The target is large ribosomal subunit protein bL9 from Bacillota.

Target sequence: MKVILKQDVKGTGKKGAILEVSDGYAKNFLLKKGLAEQASSVAVNSLKLQKEAEERKRAEEIREIKELAAKIDKTEVTLSIKCGENGKVFGSVTSKEIASKLEDLGFAVDKKKIQLKDAIKNVGIYPVEIRMMEGVIAKIAVKVIPEEK

Starting minibinder: GLEQRRRDDEEGLAYWTENLAQAIRNLEEGLSREAEGTAEVEANIRFARIAVEFYGEMATITARKLAAL

Modelled complex:
């Protein structure tokens, strides 16, 4: 049986020690006389403290994501690309190009989180959502403008 | 030559003008709902203002090119 000593016990150990002792010695002496408590209480408290620490760490991560989302929100991203007539671009603008430009601005954003239904194929202004996490969305303006000749 | 350039700029001006008109309608709709005070309404107003400014600038640039021909 594992016990934690509540006080110094001569021949057994010092206050606060966690010891493996015989069940008879624990039950008939240490526990009965209030000199120790069963280590199962300590294990329960340790698990509780670990879960609380994990919860605090998770809450901090969420706060950081929300702060980043607030910095990104309302950002304007400008892409200058070669165009054909009528504002049609050569190729298209995808989440990859948008993520690359955000990185140039100092924001590390996974392209998979950028909500773009179809590749952008015309010059214009496009509102684009970034799903940073569940319930946390940043909205940016993507400006696709013609490149000067 | 000049005829092709004029047609291209005329098509571009029509494109910018159409998008500008739509952006103005979006802004008017957003402003009519501004009292709701939701994040959605605020975002719609913000994007509409950005779009009005952008398409207005592009229309102005294109109109200047046509006037120079």

All structures and binding effects here were computed rather than measured, and they may be mistaken.

The first step tried Gln4→Arg, and predicted binding to the target held about steady. The mutation put a longer, positively charged side chain in place of a neutral amide early in the binder's first helix. Neither version could be placed reliably on the target, so there were no contacts to compare, and the starting design remained the parent.

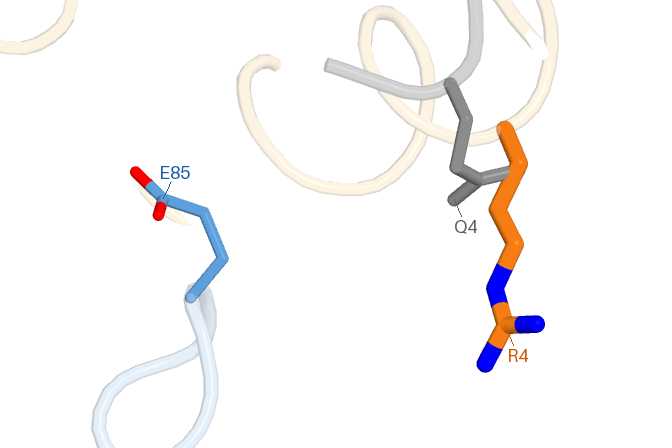
Gln4→Arg is shown with target Glu85, with the old side chain in gray, the new one in orange and the target residue in blue. Dashes in these pictures mark polar contacts in a single prediction; only those that persist from model to model count as bonds in the text.

Arg46→Glu was computed to be unfavorable for binding. It turned a positive charge into a negative one on the binder's second helix. With the binding mode uncertain both before and after, no particular interaction could be blamed, and Arg46 stayed.

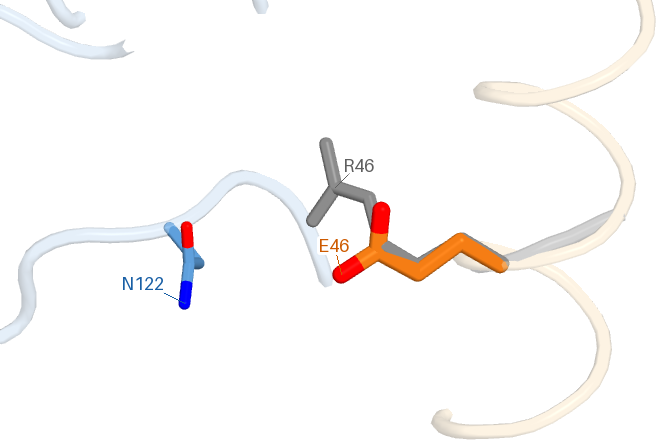
Arg46→Glu is shown with target Asn122, the old binder overlaid on the new pose.

With Phe54→Tyr in the binder, the complex was expected to be less stable. This second-helix mutation kept the aromatic ring and added a hydroxyl. Burying a hydroxyl without a hydrogen-bond partner is costly, but there was no trustworthy structure to show whether that had happened.

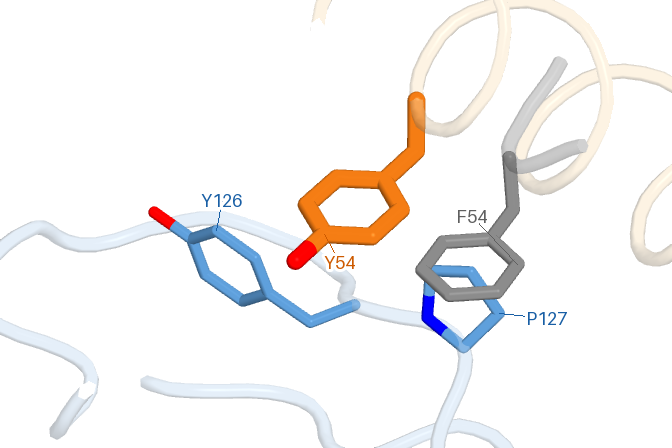
Phe54→Tyr is shown with target Tyr126 and Pro127, the old binder overlaid on the new pose.

The thing to know about Phe54→Asp is that it weakened the modelled interaction. A small, charged carboxylate replaced the ring, and the binder still had no well-defined place on the target. Since both tyrosine and aspartate ranked lower, the position seemed to dislike added polarity.

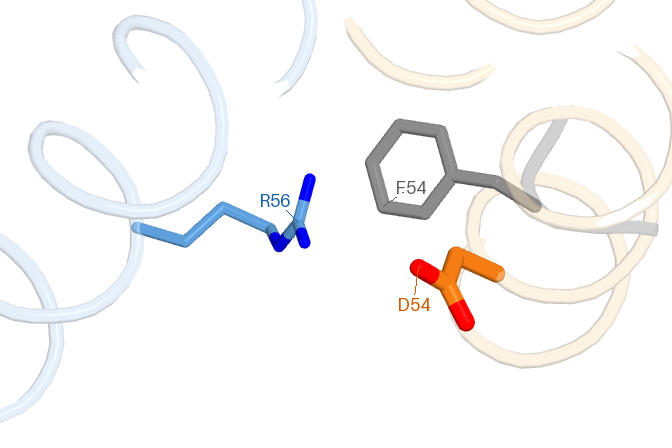
Phe54→Asp is shown with target Arg56, the old binder overlaid on the new pose.

For the Phe54→Ile variant, predicted binding deteriorated. Isoleucine is hydrophobic, so being nonpolar was apparently not enough, and the size or flatness of phenylalanine may also have mattered. The placement was again too uncertain to tell, and the parent kept Phe54.

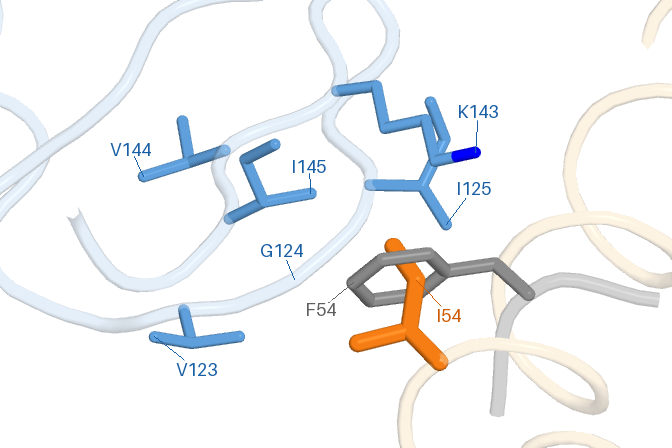
Phe54→Ile is shown with target Val123, Gly124, Ile125, Lys143, Val144 and Ile145.

Scoring of Trp16→Phe placed it far above the parent in predicted binding. For the first time the binder took up a well-defined position, with Phe16, in its first helix, resting against target Val123. The smaller ring may have fitted where the bulky indole of tryptophan kept the surfaces from meeting. This variant became the parent.

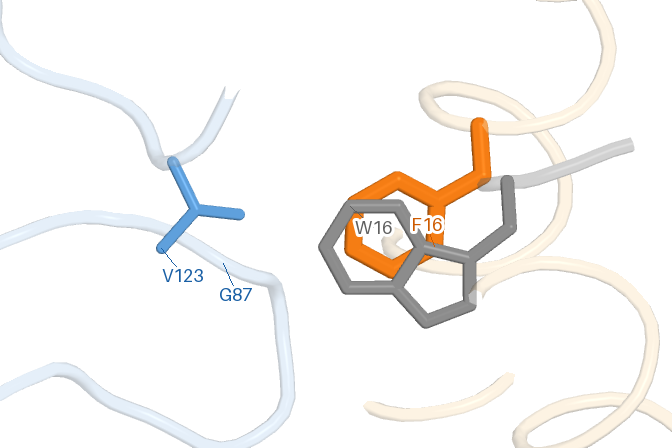
Trp16→Phe is shown with target Gly87 and Val123.

The next step tried Ala51→Ser, and modelled binding stayed about level. In the binder's second helix, Ala51 had sat against target Ile125, whereas serine only grazed it. Serine is more polar but still small, which probably explains why it was tolerated. It brought no clear gain and was not carried forward.

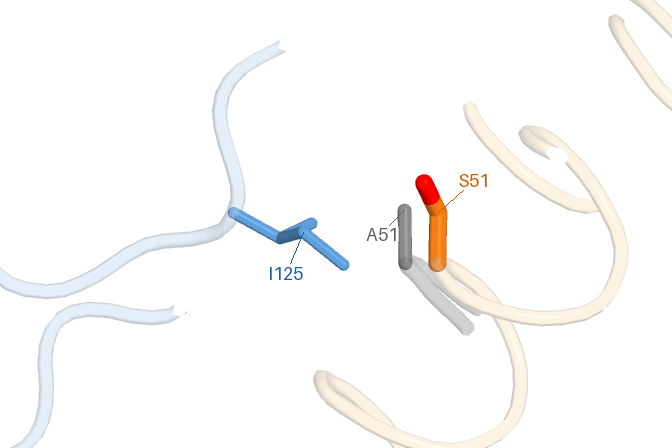
Ala51→Ser is shown with target Ile125.

Asp8→Tyr came out as strongly unfavorable in the prediction. Asp8, in the binder's first helix, had lain against Glu85 in a target loop, and with tyrosine there the complex lost its defined arrangement. Removing an acid from beside another acid might look attractive, but the large ring may have had no room next to the loop.

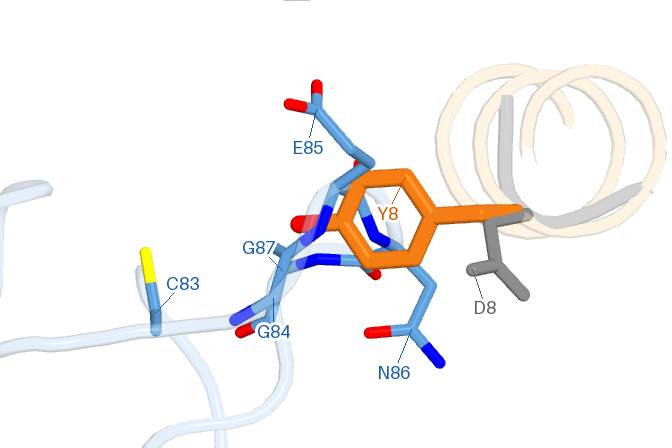
Asp8→Tyr is overlaid on the parent's pose, with target Cys83 through Gly87.

Once the binder acquired Tyr15→Phe, the complex was predicted to be much less stable. Tyr15, in the first helix, had leaned on target Asn122 and hydrogen-bonded to the backbone of target Val123. Phenylalanine, which lacks the hydroxyl, hardly reached Val123.

Elsewhere, binder Glu11 lost its contact with target Asn86, and binder Lys65 lost its salt bridge to target Glu85. A close approach of like charges between binder Asp9 and target Glu85 also disappeared, but any relief was evidently too small. The hydroxyl probably helped to hold this whole end of the binder in position, and Tyr15 stayed.

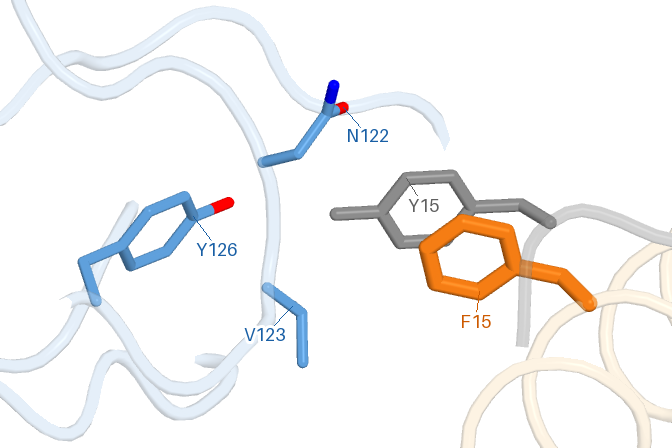
Tyr15→Phe is shown with target Asn122, Val123 and Tyr126.

Glu11→Ser weakened the computed interaction with the target. Glutamate had extended from the binder's first helix to lie against Asn86 in the target loop, while serine made only glancing contact. The shorter side chain probably lacked the reach this position needed, and the mutation was set aside.

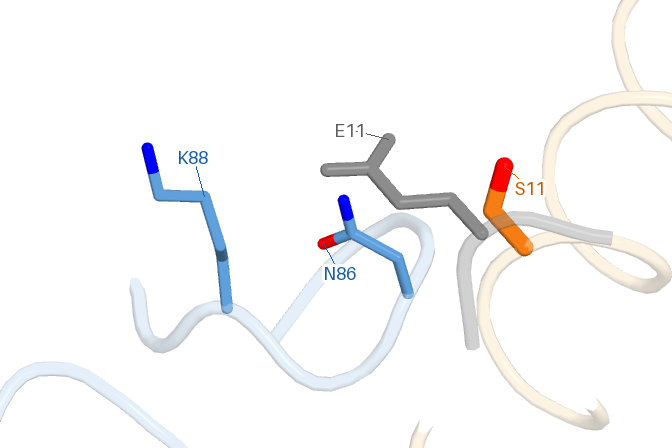
Glu11→Ser is shown with target Asn86 and Lys88.

For the Phe47→Ile variant, predicted binding improved. Phe47, in the binder's second helix, had covered Ile125, Tyr126, Pro127 and Ala141 on the target's strands. Isoleucine kept the contacts with Pro127 and Ala141 and exchanged the others for target Lys139 and Ile140.

Its neighbors joined in: binder Ala43 settled against target Lys139, binder Asn44 hydrogen-bonded to that lysine, and binder Arg46 formed a salt bridge with target Asp73. At the other end, binder Glu11 let go of target Asn86, and target Glu85 lost both its salt bridge with binder Lys65 and its like-charge approach to binder Asp9. The more compact, branched side chain may have let the second helix sit closer to the strands, at some cost near the loop. This variant, carrying Phe16 and Ile47, became the parent.

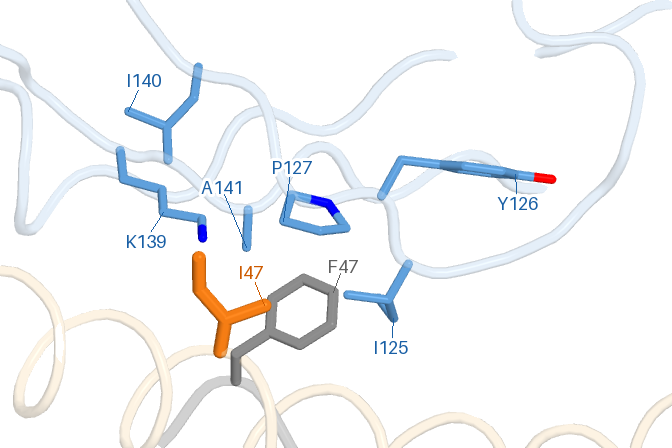
Phe47→Ile is shown with target Ile125, Tyr126, Pro127, Lys139, Ile140 and Ala141.

Scoring of Tyr55→Ile put its predicted binding far below the parent's. Tyr55, in the binder's second helix, had lain across target Gly124 and Ile125 and hydrogen-bonded to the backbone of Ile125. With isoleucine, no reliable placement remained. Glycine leaves a flat patch that suits a ring, and isoleucine offered neither a ring nor a hydroxyl, so either loss may have contributed.

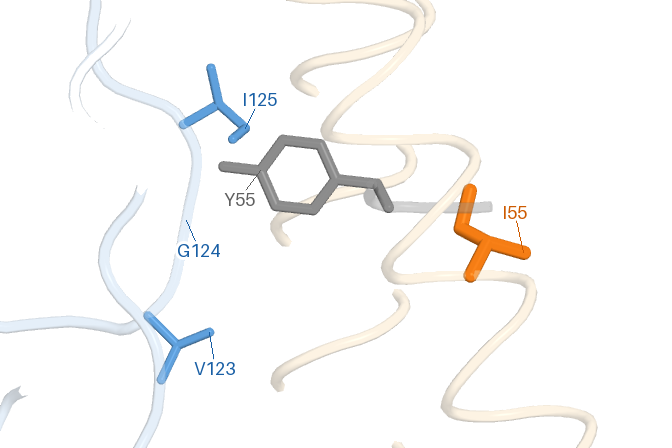
Tyr55→Ile is overlaid on the parent's pose, with target Val123, Gly124 and Ile125.

Asn44→Glu was tried next, and binding held roughly steady in the model. On the binder's second helix, the hydrogen bond from Asn44 to target Lys139 gave way to a marginal contact, and binder Ile47 drew away from target Ile140. Glutamate could in principle have paired with the lysine, but no salt bridge appeared. The level result suggested that the hydrogen bond was dispensable, though the parent retained Asn44.

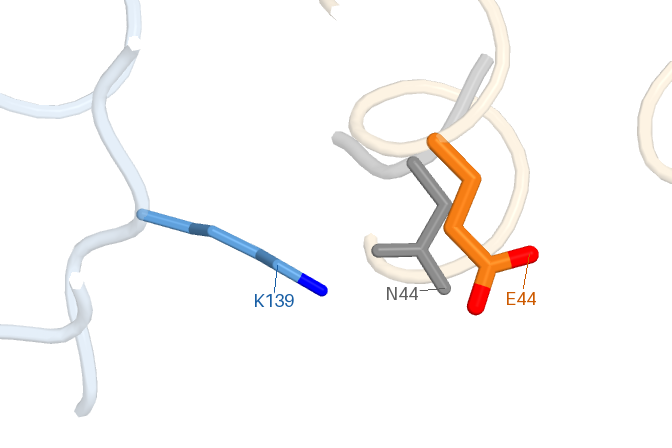
Asn44→Glu is shown with target Lys139.

Tyr55→Met was computed to be highly unfavorable. Where tyrosine had covered target Gly124 and Ile125 and bonded to the backbone, methionine left the binder without a settled position. A flexible hydrophobic chain had now failed as a branched one had, pointing to a need for the ring, the hydroxyl or both.

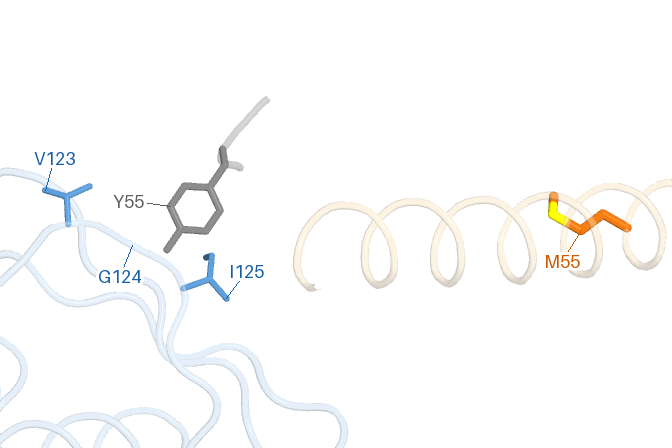
Tyr55→Met is overlaid on the parent's pose, with target Val123, Gly124 and Ile125.

With Ala51→Tyr in the binder, the complex was expected to be far less stable. Alanine's methyl group had been tucked against target Ile125, and the tyrosine variant could not be positioned with confidence. Since serine had been tolerated here, size was the likely problem: a large ring could have propped the second helix away from the target strand.

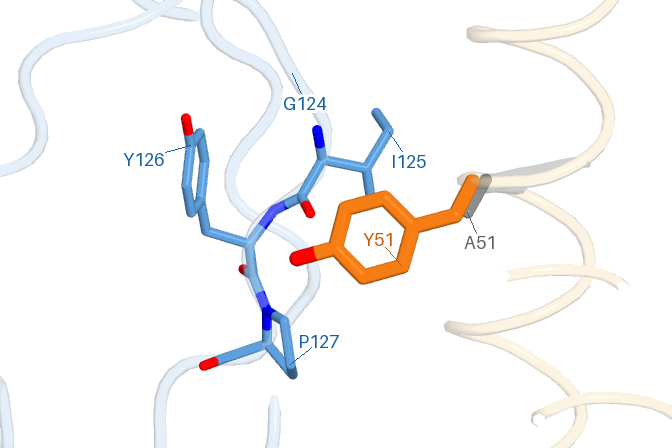
Ala51→Tyr is overlaid on the parent's pose, with target Gly124 through Pro127.

The thing to know about Asp9→Leu is that it strengthened the predicted interaction. Asp9, in the binder's first helix, had no consistent target contact in the parent, whereas leucine rested against target Glu85. Binder Arg5 gained a salt bridge to that glutamate, and binder Glu11 returned to target Asn86 and formed a salt bridge with target Lys88. In exchange, binder Ile47 lost contact with target Ile140, and binder Phe54 with target Lys143.

Removing a negative charge near target Glu85, while offering a nonpolar surface to its methylene groups, probably made the loop easier to engage. Leu9 joined Phe16 and Ile47 in the new parent.

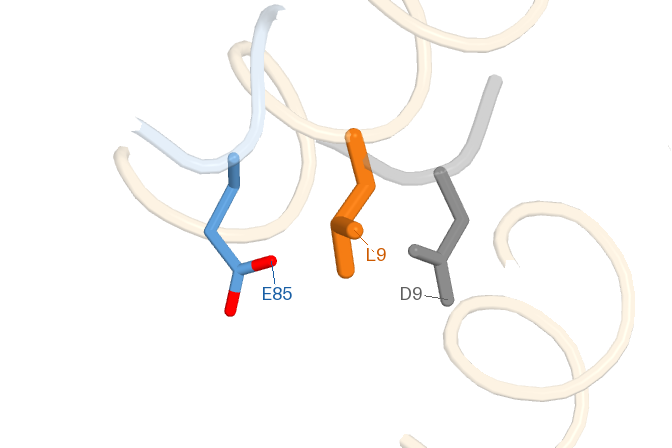
Asp9→Leu is shown with target Glu85.

For the Leu9→Arg variant, predicted binding persisted about unchanged. Arginine still lay against target Glu85 and added a salt bridge to it, but the parent's bridge between binder Lys65 and that same glutamate was lost. One charge pair may simply have replaced another, and Leu9 was retained.

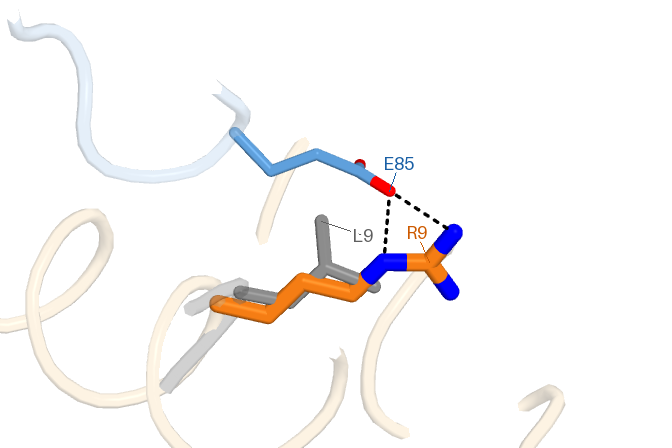
Leu9→Arg is shown with target Glu85.

The best design overall combined Asp9→Leu, Trp16→Phe and Phe47→Ile, and its predicted binding ranked far above that of the starting design.

Final sequence: GLEQRRRDLEEGLAYFTENLAQAIRNLEEGLSREAEGTAEVEANIRIARIAVEFYGEMATITARKLAAL

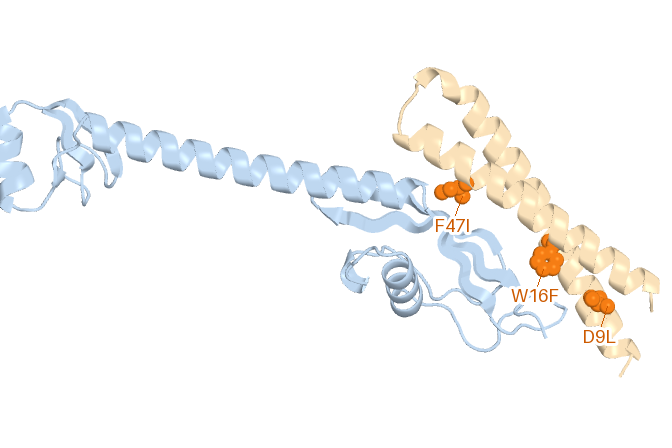
The final complex is shown with the target in pale blue, the binder in pale orange and the side chains that differ from the start as orange spheres.

Against this target, the predictions favored a binder that covered the stretch from target Asn122 to Pro127 with closely fitted side chains. Binder Tyr15 and Tyr55 combined packing with hydrogen bonds to the target backbone, and every replacement tried for either was very costly. Around them, the preferred binder residues were phenylalanine at 16, isoleucine at 47 and something small at 51. Binder Phe54, which lay across target Val123, Gly124, Ile125 and Ile145 in the final model, outranked all its substitutes, though only in the starting background. Binder Ile50 and Met58 extended this surface but were never varied.

At the edges, the predictions favored reach and compatible charge. Binder Arg46 paired with target Asp73, the long binder Glu11 reached target Asn86 and Lys88, and leucine or arginine at binder position 9 suited target Glu85, with binder Arg5 and Lys65 supplying positive charge in the final design. They argued against an acid at binder position 9 or 46, a short serine at 11, a bulky tyrosine at 8 or 51, tryptophan at 16, and giving up the tyrosine at 15 or 55.